# Reading a nanobody interface on barrier-to-autointegration factor

The target is barrier-to-autointegration factor from Bdelloidea.

Target sequence: MSSTTSQKFRDFTSEPLKDKQLNEVPGLGPKLASNLEQSGITKAYELLGIYLTLLKNKEYFELWIRDNAGANRHQAKQCADSIDAFCSQFL

Starting nanobody, numbered sequentially along the chain: QVQLQESGGGLVQAGGSLRLSCVASGRISDSSVMVWFRQAPGKERKFVAAIRLGILVFAESVKGRFTISRDNAKNTVHLQMNSLKPEDTAVYYCHSLDYYTGADYWGKGTQVTVSS

Predicted starting complex, target first:
């Protein structure tokens, strides 16, 4: 149930980011990934760049991804939580 | 302690332009992020644009129409809004988030109204 206990979440937060695709990010399925690709974002590390630019503020990032991907509140939270947890593990 | 003051809002016809300014009353760290949000009555707050160390972030809904710039010497951030649409009607708020302390400074907002 919780986004923080899914296998996708565990995989994303336990491995180096490398060139992971958007659909490997929790909260981002094919539709949302396609929306981001149309706006010019194709890799998970680009989302990390946005998050870091926003000084790891989850609320700011959630609002940004809701607009840029068309994510609902739940999907935006899943995405922000996974990126934040990745940062806590590796940064 | 630090206060942000927005200006430049007003009434404009669709297709027009406005330039918003946000001036800080005190020093803001160069590493802080400066963010514009907007909120229409009864609606949720929406991200508009942010700038940090020359790196720009935009909401998709404003990309290509709005730009953001920062003058650290004047403690000022600008939001240039072009090709305005009625859906851009909102109160625009300037925020600052400090890199070292995480302190969030807020402005009181400036109204932008775009008529068709």
């Amino acid at each position: 149930m919780s986004s923080t206990t899914s296998q996708k979440f565990r995989d994303f937060t336990s491995e180096p980011l490398k060139d992971k695709q958007l659909n490997e990010v929790p909260g981002l399925g094919p539709k949302l990934a396609s929306n981001l690709e149309q706006s010019g974002i194709t890799k998970a590390y680009e989302l990390l760049g946005i998050y870091l630019t926003l000084l790891k503020n989850k609320e700011y990032f959630e609002l940004w991804i809701r607009d840029n991907a068309g994510a609902n509140r739940h999907q935006a939270k899943q995405c922000a939580d996974s990126i934040d947890a990745f940062c806590s593990q590796f940064l | 302690q630090v206060q942000l003051q927005e200006s430049g809002g007003g009434l404009v016809q669709a297709g027009g332009s406005l330039r918003l300014s946000c001036v800080a009353s005190g020093r803001i760290s160069d590493s802080s992020v400066m963010v514009w949000f907007r909120q229409a009555p009864g609606k949720e707050r929406k991200f508009v644009a942010a700038i940090r160390l020359g790196i720009l972030v935009f909401a998709e809904s404003v990309k290509g129409r709005f730009t953001i710039s920062r003058d650290n010497a004047k403690n000022t951030v600008h939001l240039q809004m072009n090709s305005l649409k009625p859906e851009d009607t909102a109160v625009y708020y300037c925020h600052s988030l400090d890199y070292y302390t995480g302190a969030d400074y807020w402005g009181k907002g400036t109204q932008v109204t775009v008529s068709s």

Every structure and every binding outcome I describe is a computed prediction, not a measurement.

## CDR2 and its neighbors in CDR1 and CDR3

The first candidate is Phe58Arg/Ala59Leu, both in CDR2. Recognition of the target is predicted to be much poorer. In the starting design, Phe58 uses its backbone to hydrogen-bond the target's Trp64 and Asn68, while Ala59 rests on the target's Asp67. The variant has no reliable modelled placement. Perhaps the added bulk is hard to fit here. The start remains the running best.

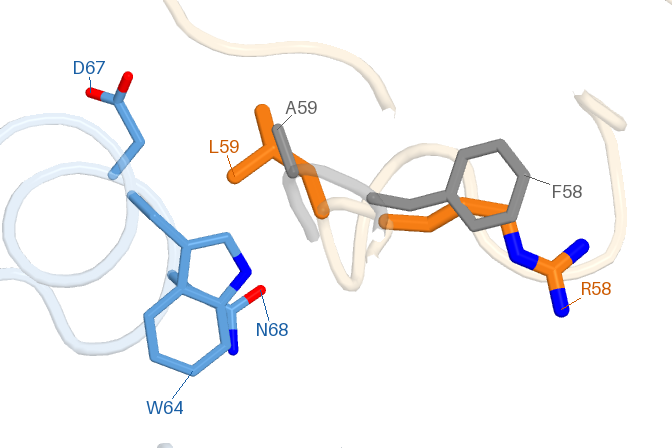
Phe58Arg/Ala59Leu near the target's Trp64, Asp67 and Asn68, with old side chains gray, new ones orange and target residues blue. Only one of the repeated predictions is pictured each time, with dashes for its possible hydrogen bonds; a bond that most other predictions lack is treated as absent in the text.

Next comes Val35Tyr in CDR1 with Arg52Trp in CDR2. This binder should bind the target far less avidly than the running best, by prediction. Val35 had packed on the target's Tyr60, and Arg52 on its Thr53 and Leu55. With two large aromatics instead, no trustworthy pose emerges; crowding is a plausible reason. Neither swap is kept.

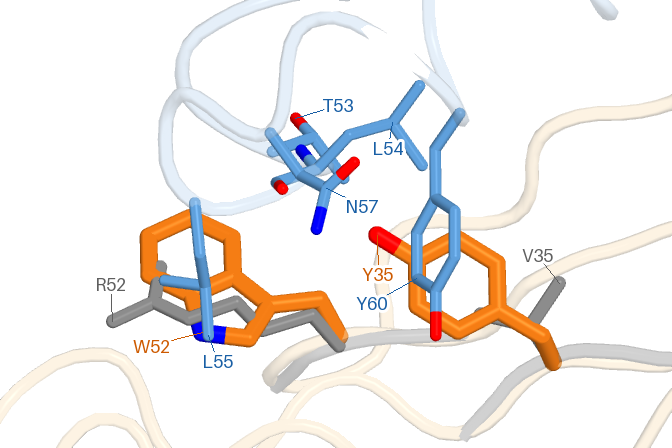
Val35Tyr/Arg52Trp laid onto the earlier design's pose, near the target's Thr53, Leu54, Leu55, Asn57 and Tyr60.

Now Val57Ser in CDR2, with Asp98Thr in CDR3. Computed for this pair: much weaker binding to the target. Val57 had been in contact with the target's Ile50, Thr53 and Trp64; Asp98 only grazed its Leu55. The variant's interface can't be modelled with confidence. Serine is smaller and more polar than valine, so it probably suits this largely nonpolar patch less well. Both swaps are dropped.

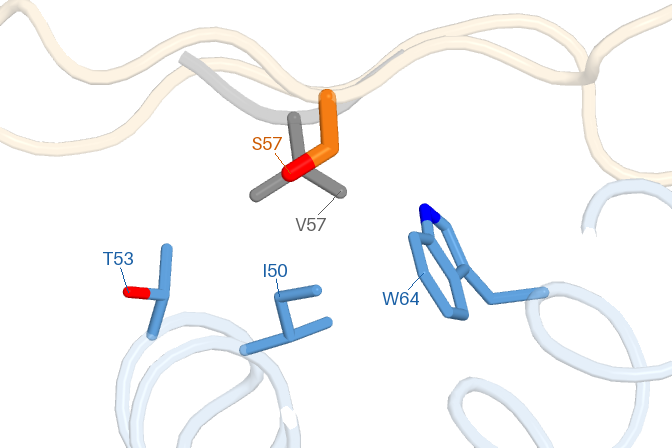
Val57Ser near the target's Ile50, Thr53 and Trp64.

## Position 57 and the CDR3 loop

The next candidate returns to position 57: Val57Pro, with Tyr99Asp in CDR3. Benchmarked against the running best, it is predicted to rank higher for binding. Pro57 still touches the target's Ile50 and Thr53 but gives up Trp64, and Asp99 still reaches Leu55, as Tyr99 did. Those contacts don't explain the gain, and we can't divide the credit. Pro57 and Asp99 both carry forward.

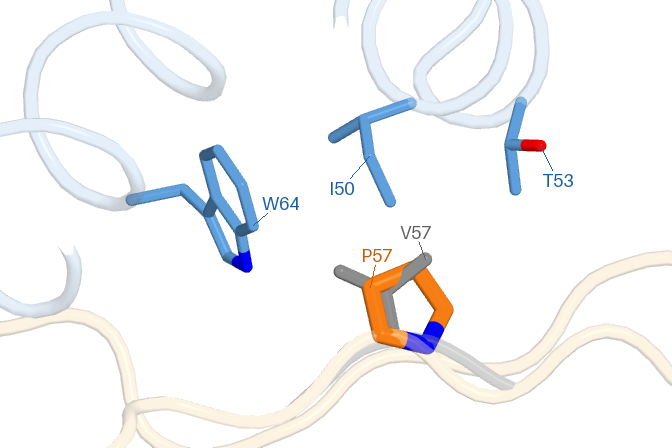
Val57Pro near the target's Ile50, Thr53 and Trp64.

From there, we look at Pro57Tyr/Asp98Val. Recognition of the target is predicted to be much poorer. Pro57 had been sitting against the target's Ile50 and Thr53, with Asp98 at the fringe by Leu55. The new interface has no dependable model. Tyrosine is much larger than proline, so it may be too big for this site. The running best keeps Pro57 and Asp98.

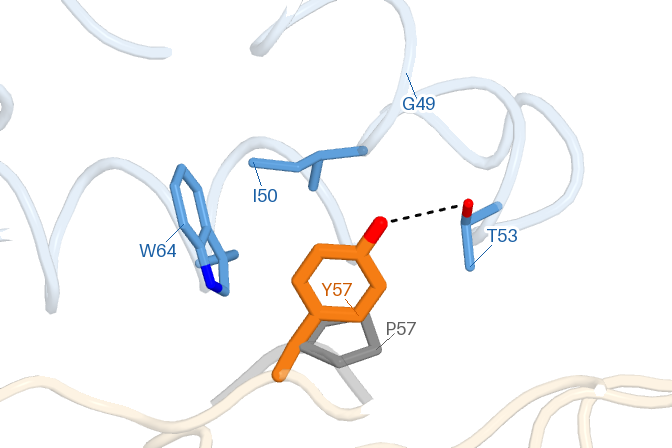
Pro57Tyr near the target's Gly49, Ile50, Thr53 and Trp64.

Position 57 again: Pro57Ile, now with Asp104Gln in CDR3. This binder should bind the target more avidly than the running best, according to the prediction. Ile57 keeps Ile50 and Thr53 on the target and adds Leu54 and Trp64. Asp104 had hydrogen-bonded the target's Tyr60; Gln104 merely skims Asn57. The wider nonpolar contact at 57 may outweigh that loss, though the swaps weren't separated. Ile57 and Gln104 join Asp99 in the running best.

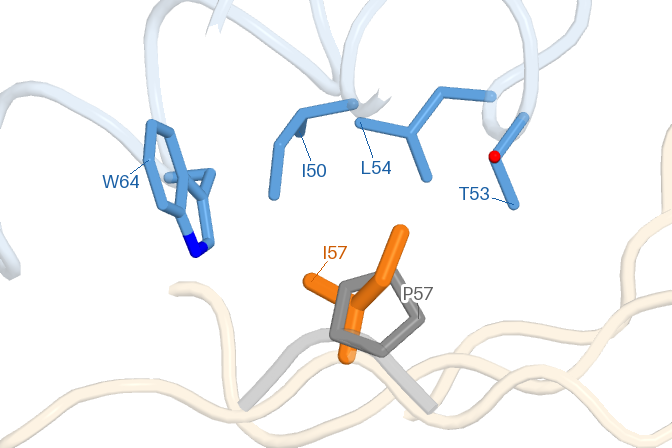
Pro57Ile near the target's Ile50, Thr53, Leu54 and Trp64.

## Arginine 52 and the surface around it

Here is Arg52Leu/Phe58Leu, entirely within CDR2. Computed for it: much weaker binding to the target. Leu52 still covers the target's Thr53 and Leu55, just as Arg52 did. At 58, however, the backbone hydrogen bonds to Trp64 and Asn68 disappear, leaving marginal contact. That loss probably contributes. Arg52 and Phe58 stay.

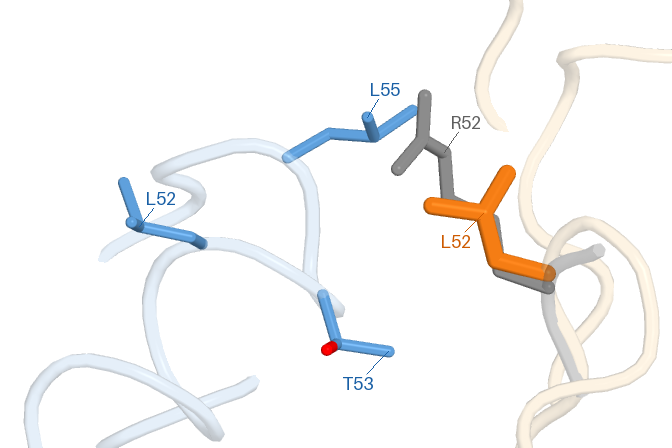
Arg52Leu near the target's Leu52, Thr53 and Leu55.

The next candidate pairs Val35Tyr with Arg52Ile. Benchmarked against the running best, it is predicted to rank far lower for binding. The contacts at stake are Val35 on the target's Tyr60 and Arg52 on its Thr53 and Leu55. The model offers no convincing replacement for either. Tyr35 has now failed with two different partners, which makes its bulk a suspect, not a proven cause. Nothing changes in the running best.

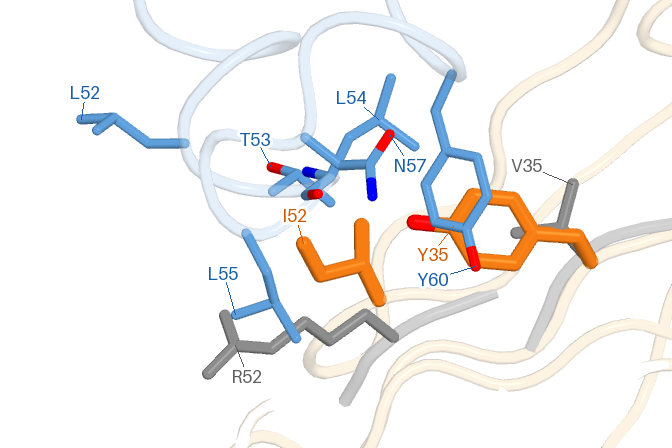
Val35Tyr/Arg52Ile laid onto the earlier design's pose, near the target's Leu52, Thr53, Leu54, Leu55, Asn57 and Tyr60.

Staying in CDR2, we try Arg52Tyr/Ile55Asn. Recognition of the target is predicted to be poorer. Tyr52 retains the target's Thr53 and Leu55. Ile55 had packed on Thr53, but Asn55 makes only glancing contact, and Phe58 loses its backbone hydrogen bond to the target's Asn68. Trading nonpolar isoleucine for polar asparagine probably weakens the packing. Both swaps are set aside.

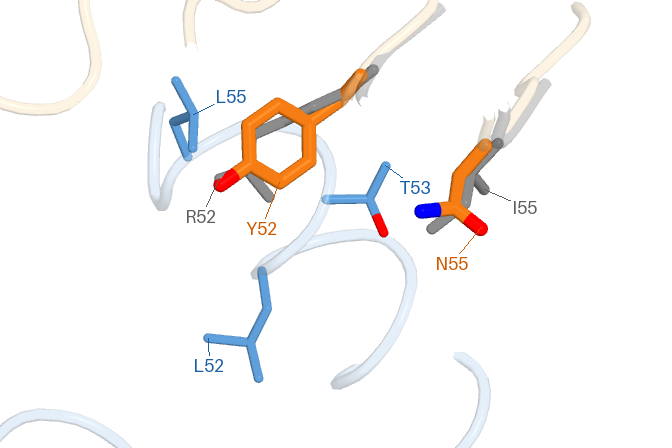
Arg52Tyr/Ile55Asn near the target's Leu52, Thr53 and Leu55.

Then Val35Trp/Arg52Ile. This binder should bind the target far less avidly than the running best, again by prediction. As before, Val35 faces the target's Tyr60, and Arg52 faces Thr53 and Leu55. No firm pose survives the exchange. Tryptophan is far larger than valine, so crowding is again a reasonable guess, but Ile52 could share the blame. Val35 and Arg52 remain.

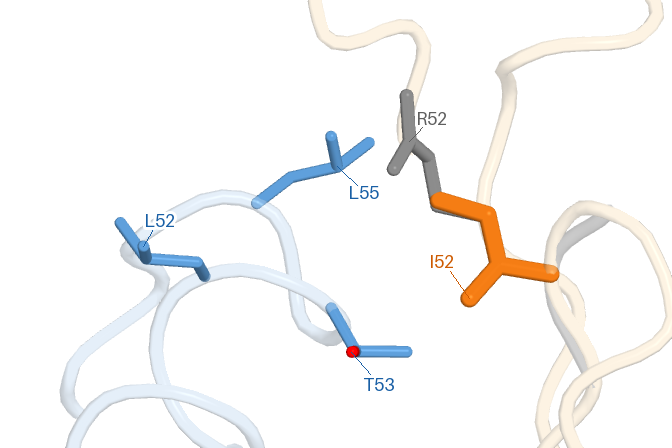
Arg52Ile laid onto the earlier design's pose, near the target's Leu52, Thr53 and Leu55.

## Where the three loops meet the target

The next candidate is Val33Thr in CDR1 with Ile57Leu in CDR2. Computed for it: much weaker binding to the target. Thr33 keeps Leu55 and gains a hydrogen bond to the backbone of the target's Thr53, but loses Tyr60. Leu57 loses Trp64. Gln104 even picks up a hydrogen bond to Tyr60. The lost nonpolar contact may matter more than the new polar ones. Val33 and Ile57 stay.

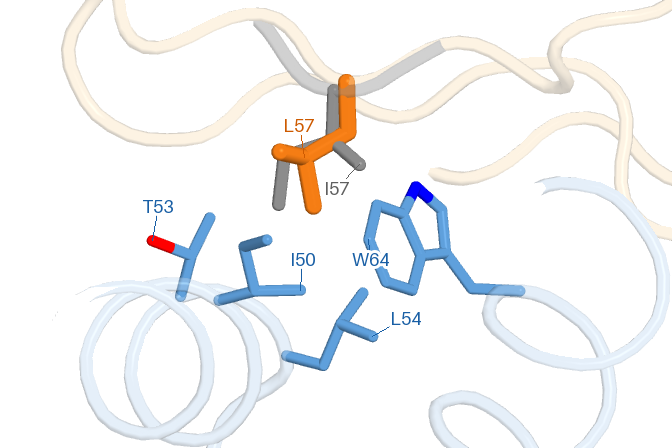
Ile57Leu near the target's Ile50, Thr53, Leu54 and Trp64.

Same two positions, now Val33Met/Ile57Met. Benchmarked against the running best, it is predicted to rank far lower for binding. Val33 had packed on the target's Leu55 and Tyr60, and Ile57 on Ile50, Thr53, Leu54 and Trp64. No secure placement is predicted for the methionines. They are nonpolar too, so greasiness alone evidently isn't enough. Neither is adopted.

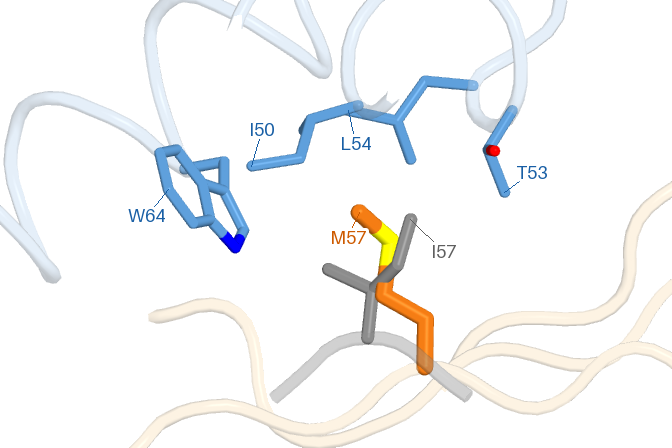
Ile57Met near the target's Ile50, Thr53, Leu54 and Trp64.

Over to CDR3: His95Tyr/Asp99Glu. Recognition of the target is predicted to be essentially intact. His95 had hydrogen-bonded and packed on the target's Tyr60; Tyr95 hardly meets it. Gln104, though, now does both jobs, which may compensate. Glu99 preserves the Leu55 contact and the negative charge. With no predicted gain, the running best keeps His95 and Asp99.

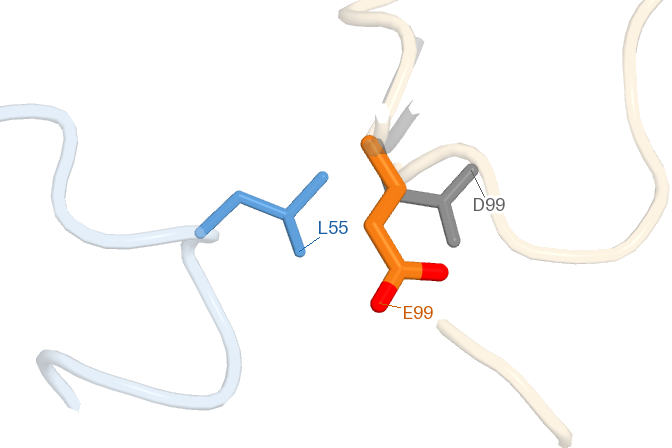
Asp99Glu near the target's Leu55.

Back in CDR2, consider Ile57Val/Phe58Tyr. This binder should bind the target less avidly than the running best, the prediction says. Val57 holds Thr53 and Trp64 but drops the target's Ile50 and Leu54. At 58, the backbone hydrogen bond to Trp64 persists while the one to Asn68 goes. Valine's smaller side chain probably covers less surface. Ile57 and Phe58 are retained.

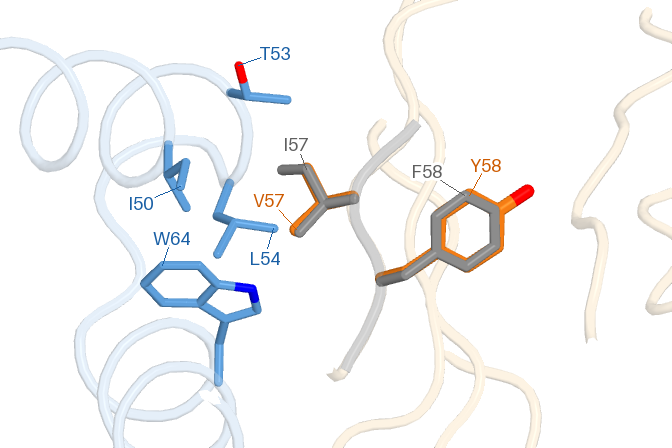
Ile57Val/Phe58Tyr near the target's Ile50, Thr53, Leu54 and Trp64.

The next pair is Val35Ile in CDR1 and Ile55Tyr in CDR2. Computed for it: weaker binding to the target. Ile35 still packs on the target's Tyr60, but Tyr55 has only slight contact with Thr53, where Ile55 had packed. Ser61 also loses its backbone hydrogen bond to the target's Asp67. The poorer fit at 55 may contribute. Val35 and Ile55 stay.

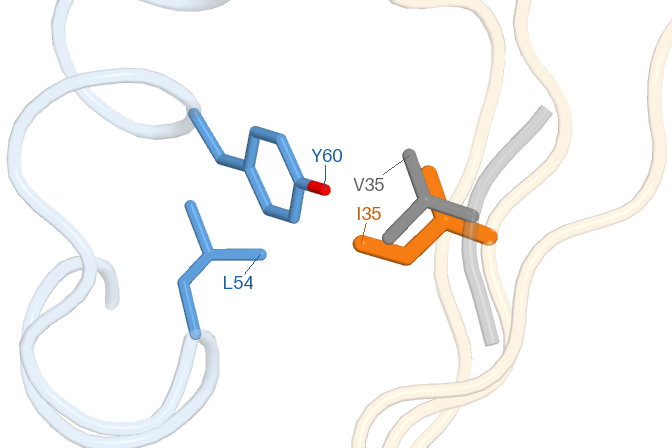
Val35Ile near the target's Leu54 and Tyr60.

Now Arg52His with Leu97Thr in CDR3. Benchmarked against the running best, it is predicted to rank far lower for binding. His52 keeps Thr53 and Leu55 and adds a hydrogen bond to Thr53's backbone. Thr97 gains one to the target's Tyr60, yet loses Asn57. Leucine's larger nonpolar surface may be worth more than that polar gain. Arg52 and Leu97 stay.

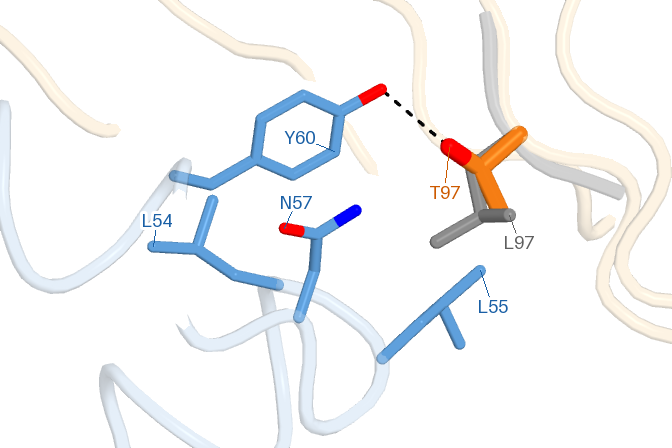
Leu97Thr near the target's Leu54, Leu55, Asn57 and Tyr60.

Next, Ala59Phe in CDR2 with His95Trp in CDR3. Recognition of the target is predicted to be much poorer. Ala59 had lain against the target's Asp67, and His95 had packed on and hydrogen-bonded Tyr60. The modelled interface is no longer dependable. Both newcomers are bulkier, so crowding may be responsible. Ala59 and His95 remain.

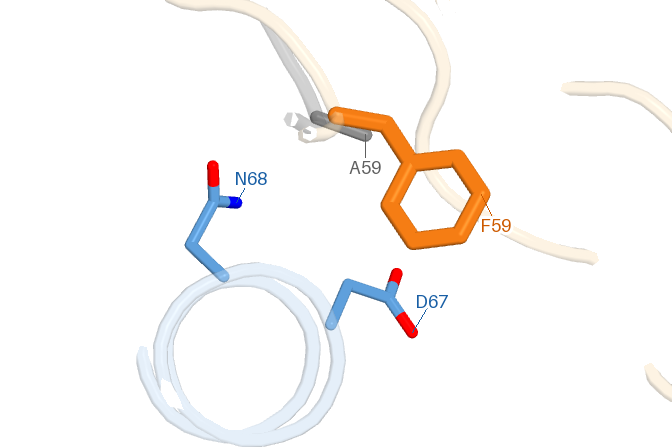
Ala59Phe near the target's Asp67 and Asn68.

And Val33Ile with Phe58Leu. This binder should bind the target far less avidly than the running best, by prediction. Ile33 reaches the target's Leu54 and Leu55 but misses Tyr60. Leu58 keeps its backbone hydrogen bond to Trp64 and loses the one to Asn68; Leu97 also parts from Asn57. Together, those losses plausibly hurt. Neither swap is kept.

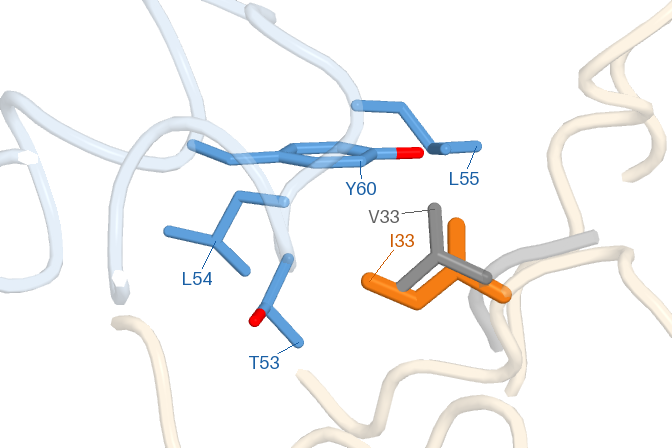
Val33Ile near the target's Thr53, Leu54, Leu55 and Tyr60.

## What this target wants from a binder

The overall best carries Val57Ile, Tyr99Asp and Asp104Gln, and is predicted to bind far better than the start.

Final design: QVQLQESGGGLVQAGGSLRLSCVASGRISDSSVMVWFRQAPGKERKFVAAIRLGILIFAESVKGRFTISRDNAKNTVHLQMNSLKPEDTAVYYCHSLDDYTGAQYWGKGTQVTVSS

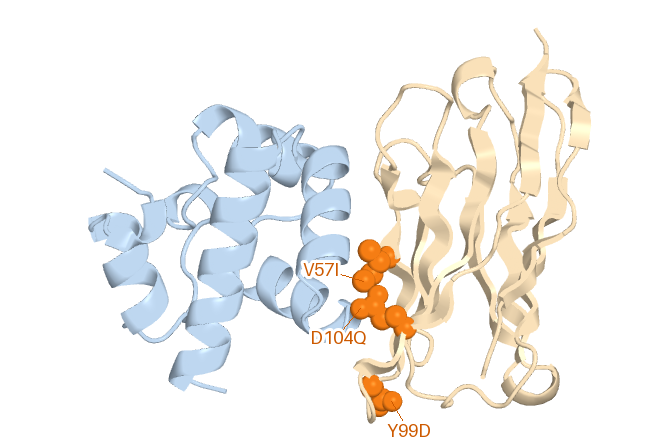
The whole final complex, with the target pale blue, the binder pale orange and side chains that differ from the start as orange spheres.

The predictions favor a nonpolar center. Keep isoleucine at 57, against the target's Ile50, Thr53, Leu54 and Trp64: serine, tyrosine, leucine, methionine and valine all appeared in losing pairs. Keep valine at 33 and 35, isoleucine at 55 and leucine at 97; no replacement tried there helped.

Around that center, keep Arg52, Phe58 and a small alanine at 59. Phe58's contribution is through its backbone, yet changing its side chain never paid. In CDR3, Asp99 is favored and Glu99 looks tolerable; His95 is the safer choice over tryptophan. The framework also contributes: Phe37 and Phe47 pack on the target, Glu44 pairs with its Arg66 and Arg73, and Glu60, Ser61 and Lys63 add hydrogen bonds. Those six were never varied, so keeping them is only prudent.

Avoid bulk at 35 and 59, and polar swaps at 55 and 57. Since every candidate changed two residues, treat each lesson as a lead, not a verdict.